Designing a minibinder against an archaeal protein adenylyltransferase

A tryptophan on one of the target's helices was the landmark of this binding site. Two isoleucines lay near it, and the surface continued past charged helical residues to a strand and to loops bearing both hydrophobic and acidic side chains. The target was an archaeal protein adenylyltransferase, possibly a single domain of it, and the binder was a 68-residue helical miniprotein. All structures and binding effects described here were computed, and only experiments could confirm them.

Target sequence: MKIIKEKYQPEKILIFGSRARGDHLLESDMDIIIVSSKFQGIDWIKRIREVSDLWEGLVLLEPLCYTPQEFEEKRKQIGIVNQAVKEGVEV

Starting binder sequence: SMYERLLREASPETRRRMEEARYLLRNFHFPDETAYRMIMAVVKFARRQGHSLAFQRAAQRVLLDVLQ

Computed backbone of the complex, before any changes:
């Protein structure tokens, strides 16, 4: 997490899914949204690959990576980002 | 290749899912979020089959690289 924060200096990090609800298994993925202006101009799949490569945690990271504008648009739509805003824990 | 090494290490069920995902991702166009969900479904299946975190991370990487 420290390396990801250093590289992307994110405006927002949300943990969501089972870990945010507290109903996760020990080996459950880390579901996370990362919001950073530094993703601008980077292909969406490439963002995920780069963030996943920097992850050093003991479980698999499942990141979703958005610019602030993309995040604000996605949170207004029915879907995973909207739900993550409702149930997520900001870190 | 890393892909071929993972297939040799994979359980039969995991190998089948990895091969299917790679085929679909190489031969059809999917929206980015759909492609990512397809990849993560395979990686999560590998976890349920008992594959190590190292295997899971490598599988994630190899399948994401198909989309490059």
């Amino acid at each position: 997490m420290k390396i990801i924060k250093e590289k992307y200096q994110p405006e927002k990090i949300l943990i969501f899914g089972s870990r945010a609800r507290g109903d996760h298994l020990l080996e459950s993925d880390m579901d996370i949204i990362i919001v950073s202006s530094k993703f601008q101009g980077i292909d969406w799949i490439k963002r995920i690959r780069e963030v996943s490569d920097l992850w050093e945690g003991l479980v698999l990271l499942e990141p979703l990576c958005y610019t602030p504008q993309e995040f604000e648009e996605k949170r207004k739509q029915i879907g995973i980002v909207n739900q993550a805003v409702k149930e997520g824990v900001e870190v | 290749s890393m892909y071929e090494r993972l297939l040799r290490e994979a359980s039969p069920e995991t190998r089948r899912r990895m091969e299917e995902a790679r085929y679909l991702l190489r031969n059809f166009h999917f929206p980015d979020e759909t492609a990512y969900r397809m990849i993560m479904a395979v990686v999560k299946f590998a976890r349920r089959q008992g594959h190590s975190l190292a295997f899971q991370r490598a599988a994630q990487r190899v399948l994401l690289d198909v989309l490059q």

The binder met the target with its third and fourth helices. Each variant carried one replacement and was compared with the running best, initially the starting design.

Judged against the running best, the M40→H variant's predicted hold on the target was looser. The binder's M40, on helix 3, had rested against the target's L60 and E62. With histidine, the complex could not be modelled reliably, so the new contacts were unknown. A flexible, nonpolar methionine probably suited this surface better than a rigid, polar ring.

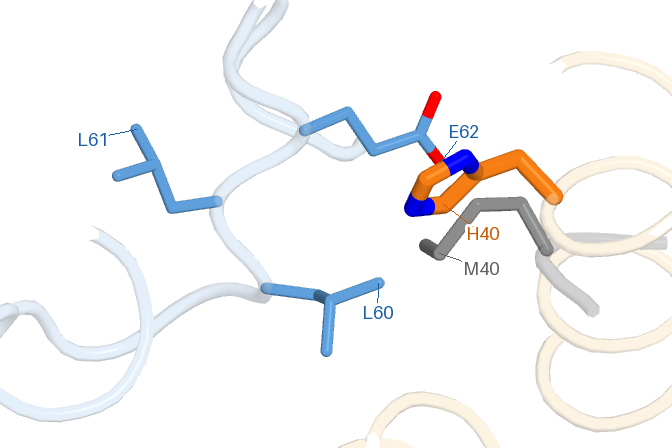
The M40→H replacement beside target L60, L61 and E62, with the old side chain gray, the new one orange and target residues blue. These views use one predicted model apiece and draw its polar contacts as dashes; the text counts only contacts that most of the models share.

The verdict on the D65→G variant was a binder of about equal predicted strength. On helix 4, the binder's D65 had packed against the target's R49 and formed a salt bridge with it, whereas glycine only grazed that arginine. The ion pair apparently added little, as is common where water competes for the charges. The replacement was not kept.

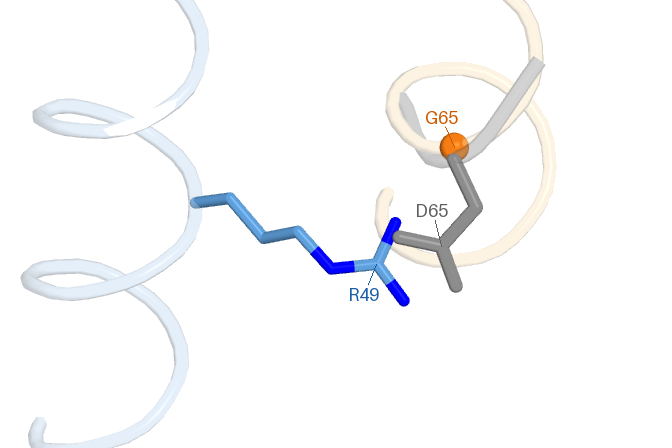
The D65→G replacement beside target R49.

R57→M was predicted to be roughly affinity-neutral. The binder's R57, on helix 4, had donated a hydrogen bond to the backbone of the target's W55. Methionine gave that up and merely brushed target L60, while binder R61 gained packing against target R49. Either the hydrogen bond was worth little or the new contacts made up for it. Arginine stayed.

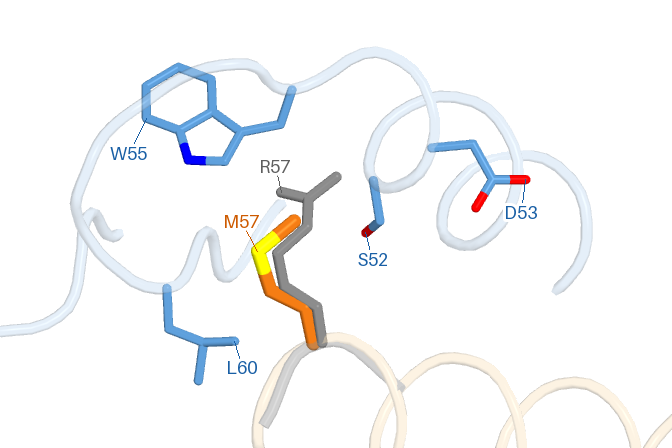
The L60, W55, S52 and D53 region of the target around the R57→M replacement.

The L53→F variant had a looser predicted grip than the running best. The binder's L53, on helix 4, had nestled against the target's hydrophobic loop residues L58, V59 and L60. Phenylalanine left the binder's placement uncertain. Since both side chains are nonpolar, the likely difficulty was the size and flat shape of the ring.

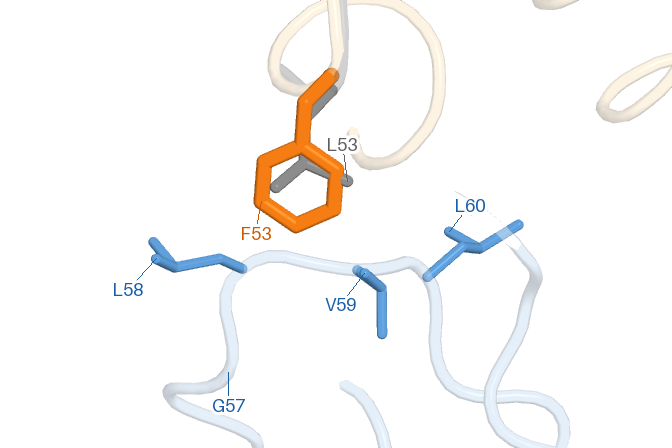
The L53→F replacement beside target G57, L58, V59 and L60.

For the Y36→N variant, the computed verdict was an impaired binder. On helix 3, the binder's Y36 had packed against the target's W44, I48 and L64 and hydrogen-bonded to the backbone of P63. No trustworthy arrangement emerged with asparagine. Tyrosine offers a broad ring with a polar tip, and the much shorter asparagine presumably could neither cover the patch nor reach the backbone.

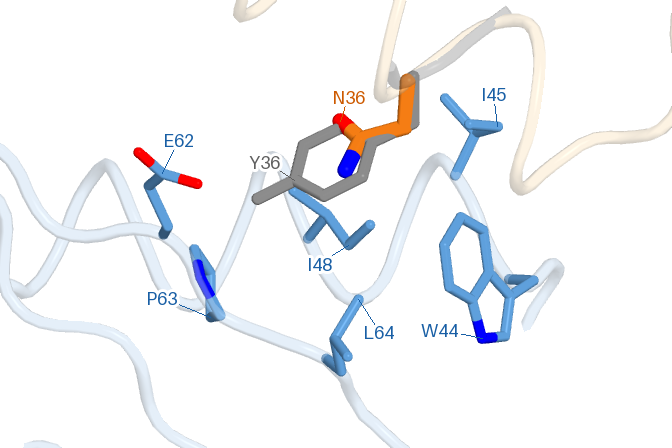
The Y36→N replacement among target W44, I48, P63, L64 and their neighbours.

R57→F was predicted to reduce affinity. Phenylalanine could not supply the hydrogen bond from binder R57 to the target's W55 backbone, and the modelled complex was too uncertain to read. Methionine had lost the same bond without evident cost, so the bulk and rigidity of the ring were the more plausible trouble.

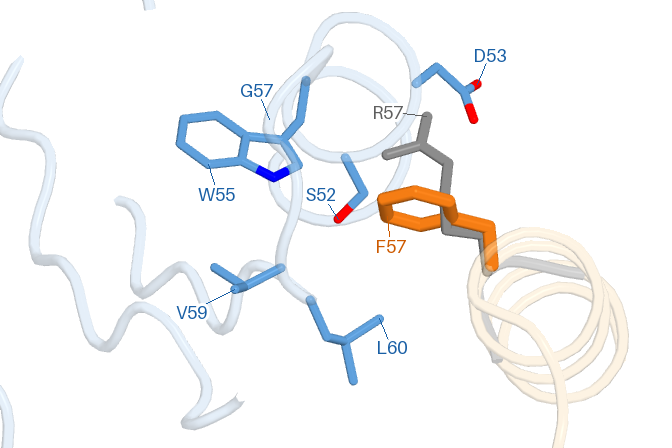
The R57→F replacement near target S52, D53, W55, G57, V59 and L60.

Against the running best, the R47→K variant's predicted hold was firmer. The binder's R47, on helix 3, had formed a salt bridge with D29 in an acidic target loop. Lysine preserved it and added a hydrogen bond to the backbone of target E27. Elsewhere, binder R57 gained a hydrogen bond to the target's S52 backbone, and binder K44 lost its bridge to D29. The compact amine may have fitted the loop better than arginine's broad guanidinium group. This variant became the running best.

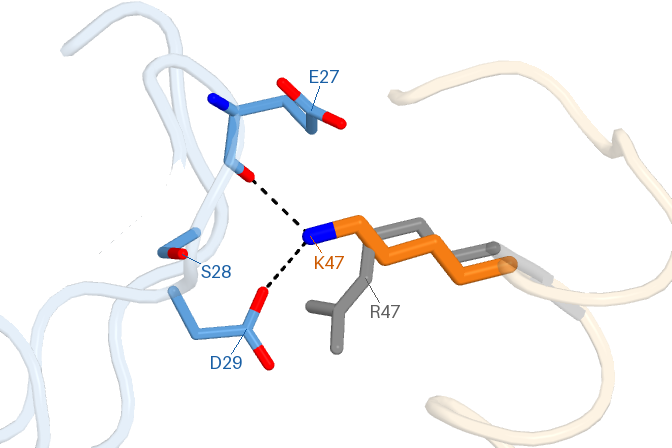
The R47→K replacement beside target E27, S28 and D29.

The L53→N variant was judged a severely impaired binder in the prediction. Asparagine exchanged the binder leucine's packing on target L58, V59 and L60 for a hydrogen bond to the L58 backbone. Binder R57 shifted a backbone hydrogen bond from target S52 to G57, binder Q68 gained packing on target R49, and binder E33 lost a hydrogen bond to target Y66. Taken with the phenylalanine result, this suggested that the loop needed a partner both nonpolar and about the size of leucine.

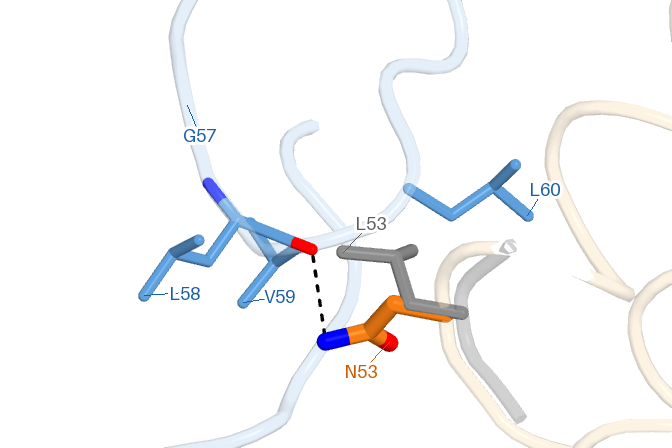
The L53→N replacement beside target G57, L58, V59 and L60.

L67→F was predicted to reduce affinity sharply. Near the end of helix 4, the binder's L67 had packed on the target's I45, and phenylalanine did so too. Binder D32 also moved away from the like-charged target D43, which would ordinarily be welcome. These contacts did not explain the large loss, although the bigger ring may have disturbed how the binder sat.

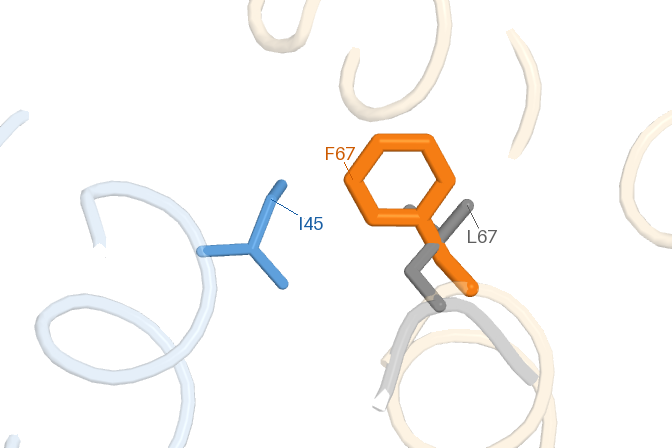
The L67→F replacement beside target I45.

The D32→L variant's modelled hold was far looser than that of the running best. The binder's D32, on helix 3, had packed against the target's W44 and I45 while lying close to the negative D43. Leucine removed that apparent repulsion but retained only the W44 contact. Aspartate may have fitted this spot especially well, or helped stabilize the start of its own helix, as it often does.

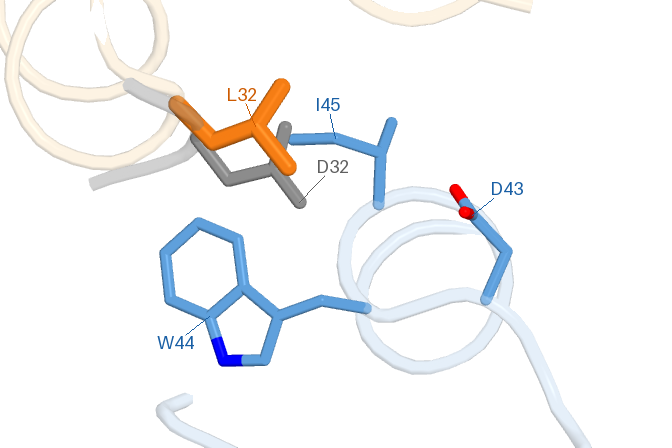
The D32→L replacement beside target D43, W44 and I45.

The prediction for the D65→E variant was an impaired binder. Glutamate retained the charge of binder D65 but lost the salt bridge to target R49, making only glancing contact. Glycine had dropped that bridge harmlessly in the starting design, so its loss alone was an unconvincing explanation. The longer acid may have been awkward to accommodate, but the contacts did not settle this.

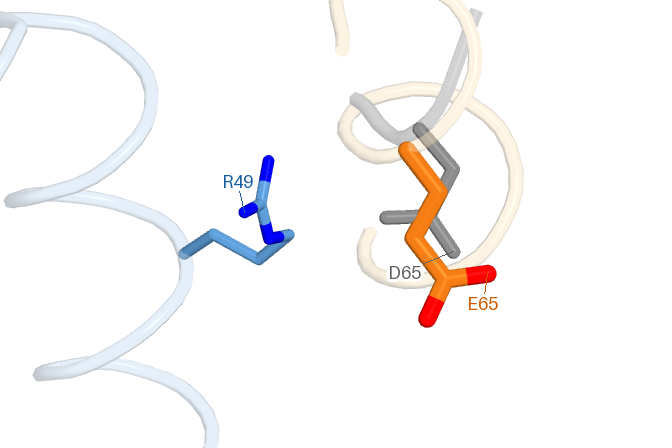
The D65→E replacement beside target R49.

E20→R was predicted to enhance affinity. Position 20 lay on the binder's helix 2, and neither side chain made lasting contact with the target, so direct contacts could not account for the gain. Reversing the charge might have improved long-range attraction to the acidic parts of the site, or steadied the binder's own fold. The replacement joined R47→K in the running best.

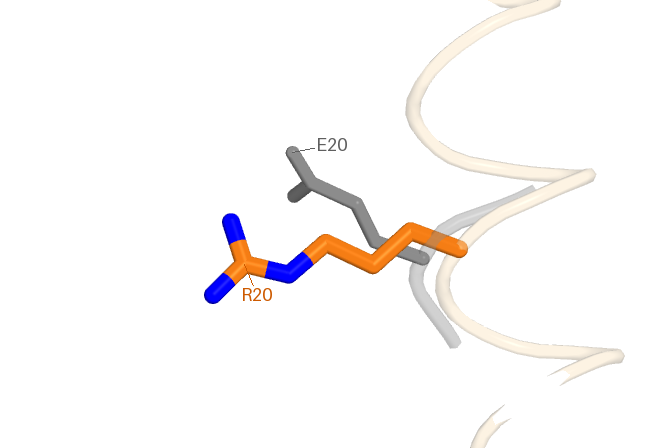
The E20→R replacement, with no target residue near enough to be drawn.

Compared with the running best, the D32→Y variant had a looser predicted hold. Tyrosine preserved the binder aspartate's packing on target W44 and I45 and turned the like-charge encounter with D43 into a hydrogen bond. The contacts looked better and so did not explain the result. Both larger, uncharged replacements had now lost ground, suggesting that aspartate's small size or its role in the helix outweighed the repulsion.

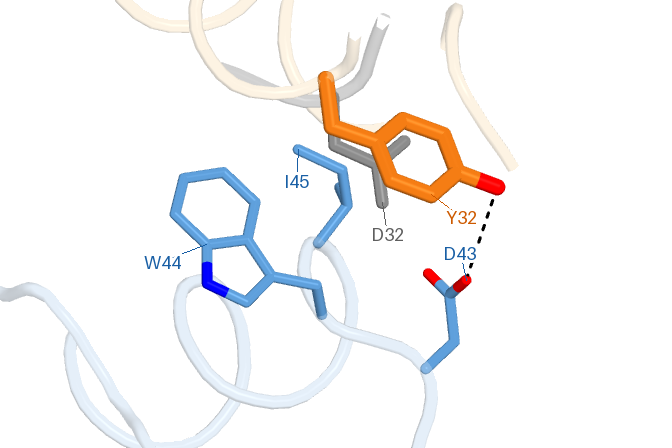
The D32→Y replacement beside target D43, W44 and I45.

The computed verdict on the K44→E variant was a greatly impaired binder. The binder's K44, on helix 3, had formed a salt bridge with the target's E62. Glutamate made no stable contact, and neighbouring binder V43 lost its packing on target L60. A negative charge facing E62, with target D29 nearby, probably pushed this part of the helix away.

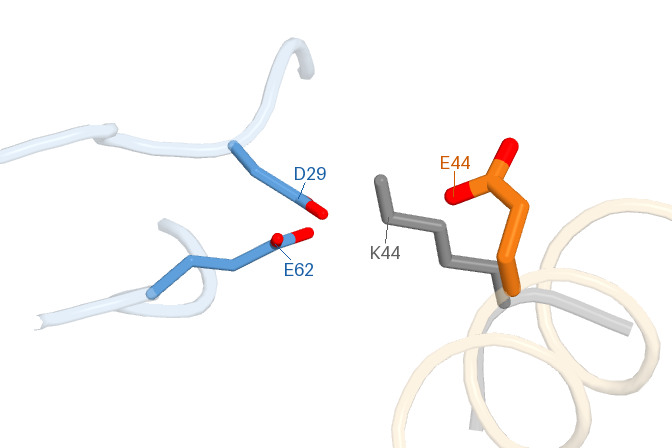
The K44→E replacement near target D29 and E62.

Q60→K came out approximately neutral for predicted affinity. The binder's Q60, on helix 4, had hydrogen-bonded to the backbone of the target's L61. Lysine maintained that bond and added one to target S52, while binder R57 switched a backbone hydrogen bond from target W55 to G57. The extra polar contact perhaps only repaid the cost of taking a charged group out of water. The running best was unchanged.

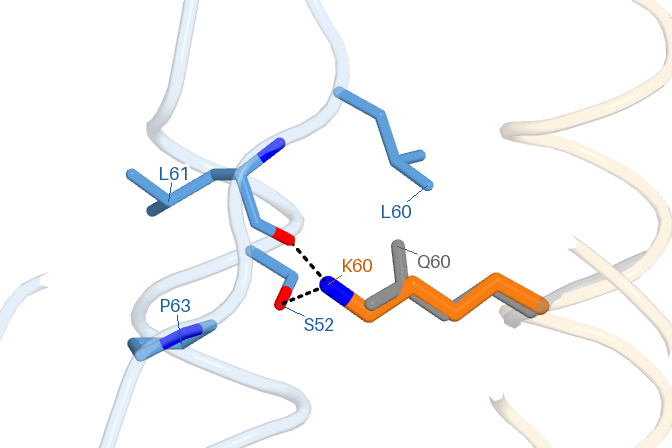
The Q60→K replacement among target S52, L60, L61 and P63.

The Q60→M variant's predicted hold was firmer than that of the running best. Methionine surrendered the binder glutamine's hydrogen bond to the target's L61 backbone and lightly touched target I48, S52, L60, L61 and P63. Those surroundings were largely nonpolar, so a flexible hydrophobic side chain plausibly suited them better than glutamine or lysine, even without tight packing. The replacement was carried forward.

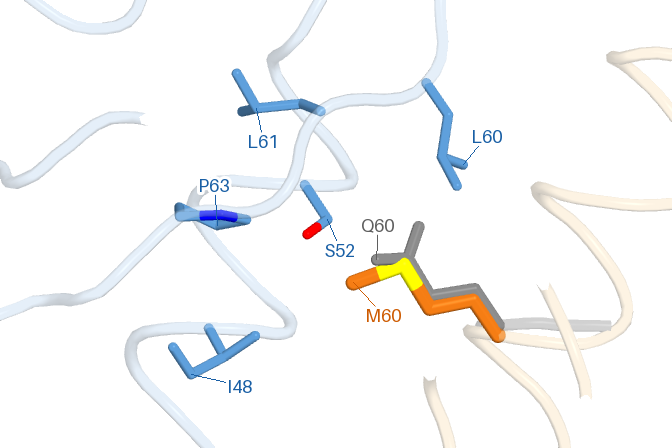
The Q60→M replacement among target I48, S52, L60, L61 and P63.

The K44→L variant was predicted to be an impaired binder. Leucine still packed against target E62, as the binder's lysine had, but could not form the salt bridge, and binder M40 lost its packing on target L60. Removing the positive charge had cost less than reversing it, though in a different running best. Both results pointed to a real contribution from the pairing with E62.

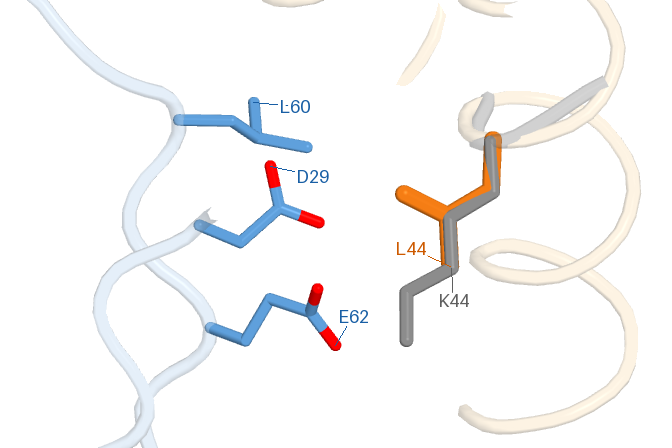
The K44→L replacement near target D29, L60 and E62.

The overall best design carried E20→R/R47→K/Q60→M. It was predicted to bind far better than the starting design, and its interface was modelled with confidence.

Final binder sequence: SMYERLLREASPETRRRMERARYLLRNFHFPDETAYRMIMAVVKFAKRQGHSLAFQRAAMRVLLDVLQ

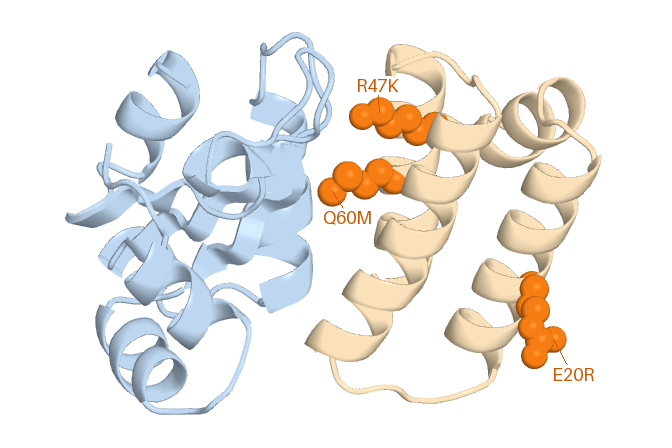
The whole final complex, with the target pale blue, the binder pale orange and the side chains changed by E20→R/R47→K/Q60→M as orange spheres.

The predictions favored closely fitted nonpolar side chains across the target's hydrophobic surface. Binder Y36 supplied a ring for target W44, I48 and L64, along with a hydrogen bond to the P63 backbone. Binder M40 lay on target L60 and E62, L53 on the L58–L60 loop and L67 on I45, while methionine was preferred at binder position 60. On the acidic side, the models favored lysines at binder positions 44 and 47, facing target E62 and the E27–D29 loop respectively. They also favored arginine at position 20, away from the interface, and aspartate at 32 despite the nearby target D43.

The changes to avoid, by these predictions, were aromatic rings at binder positions 32, 53, 57 and 67, leucine at 32, histidine at 40, asparagine at 36 or 53, glutamate at 65, and loss or reversal of the charge at 44. Positions 57 and 65 tolerated methionine and glycine respectively. An added hydrogen bond was no guarantee of better predicted binding, and shape, hydrophobic fit and well-placed positive charge appeared to matter more.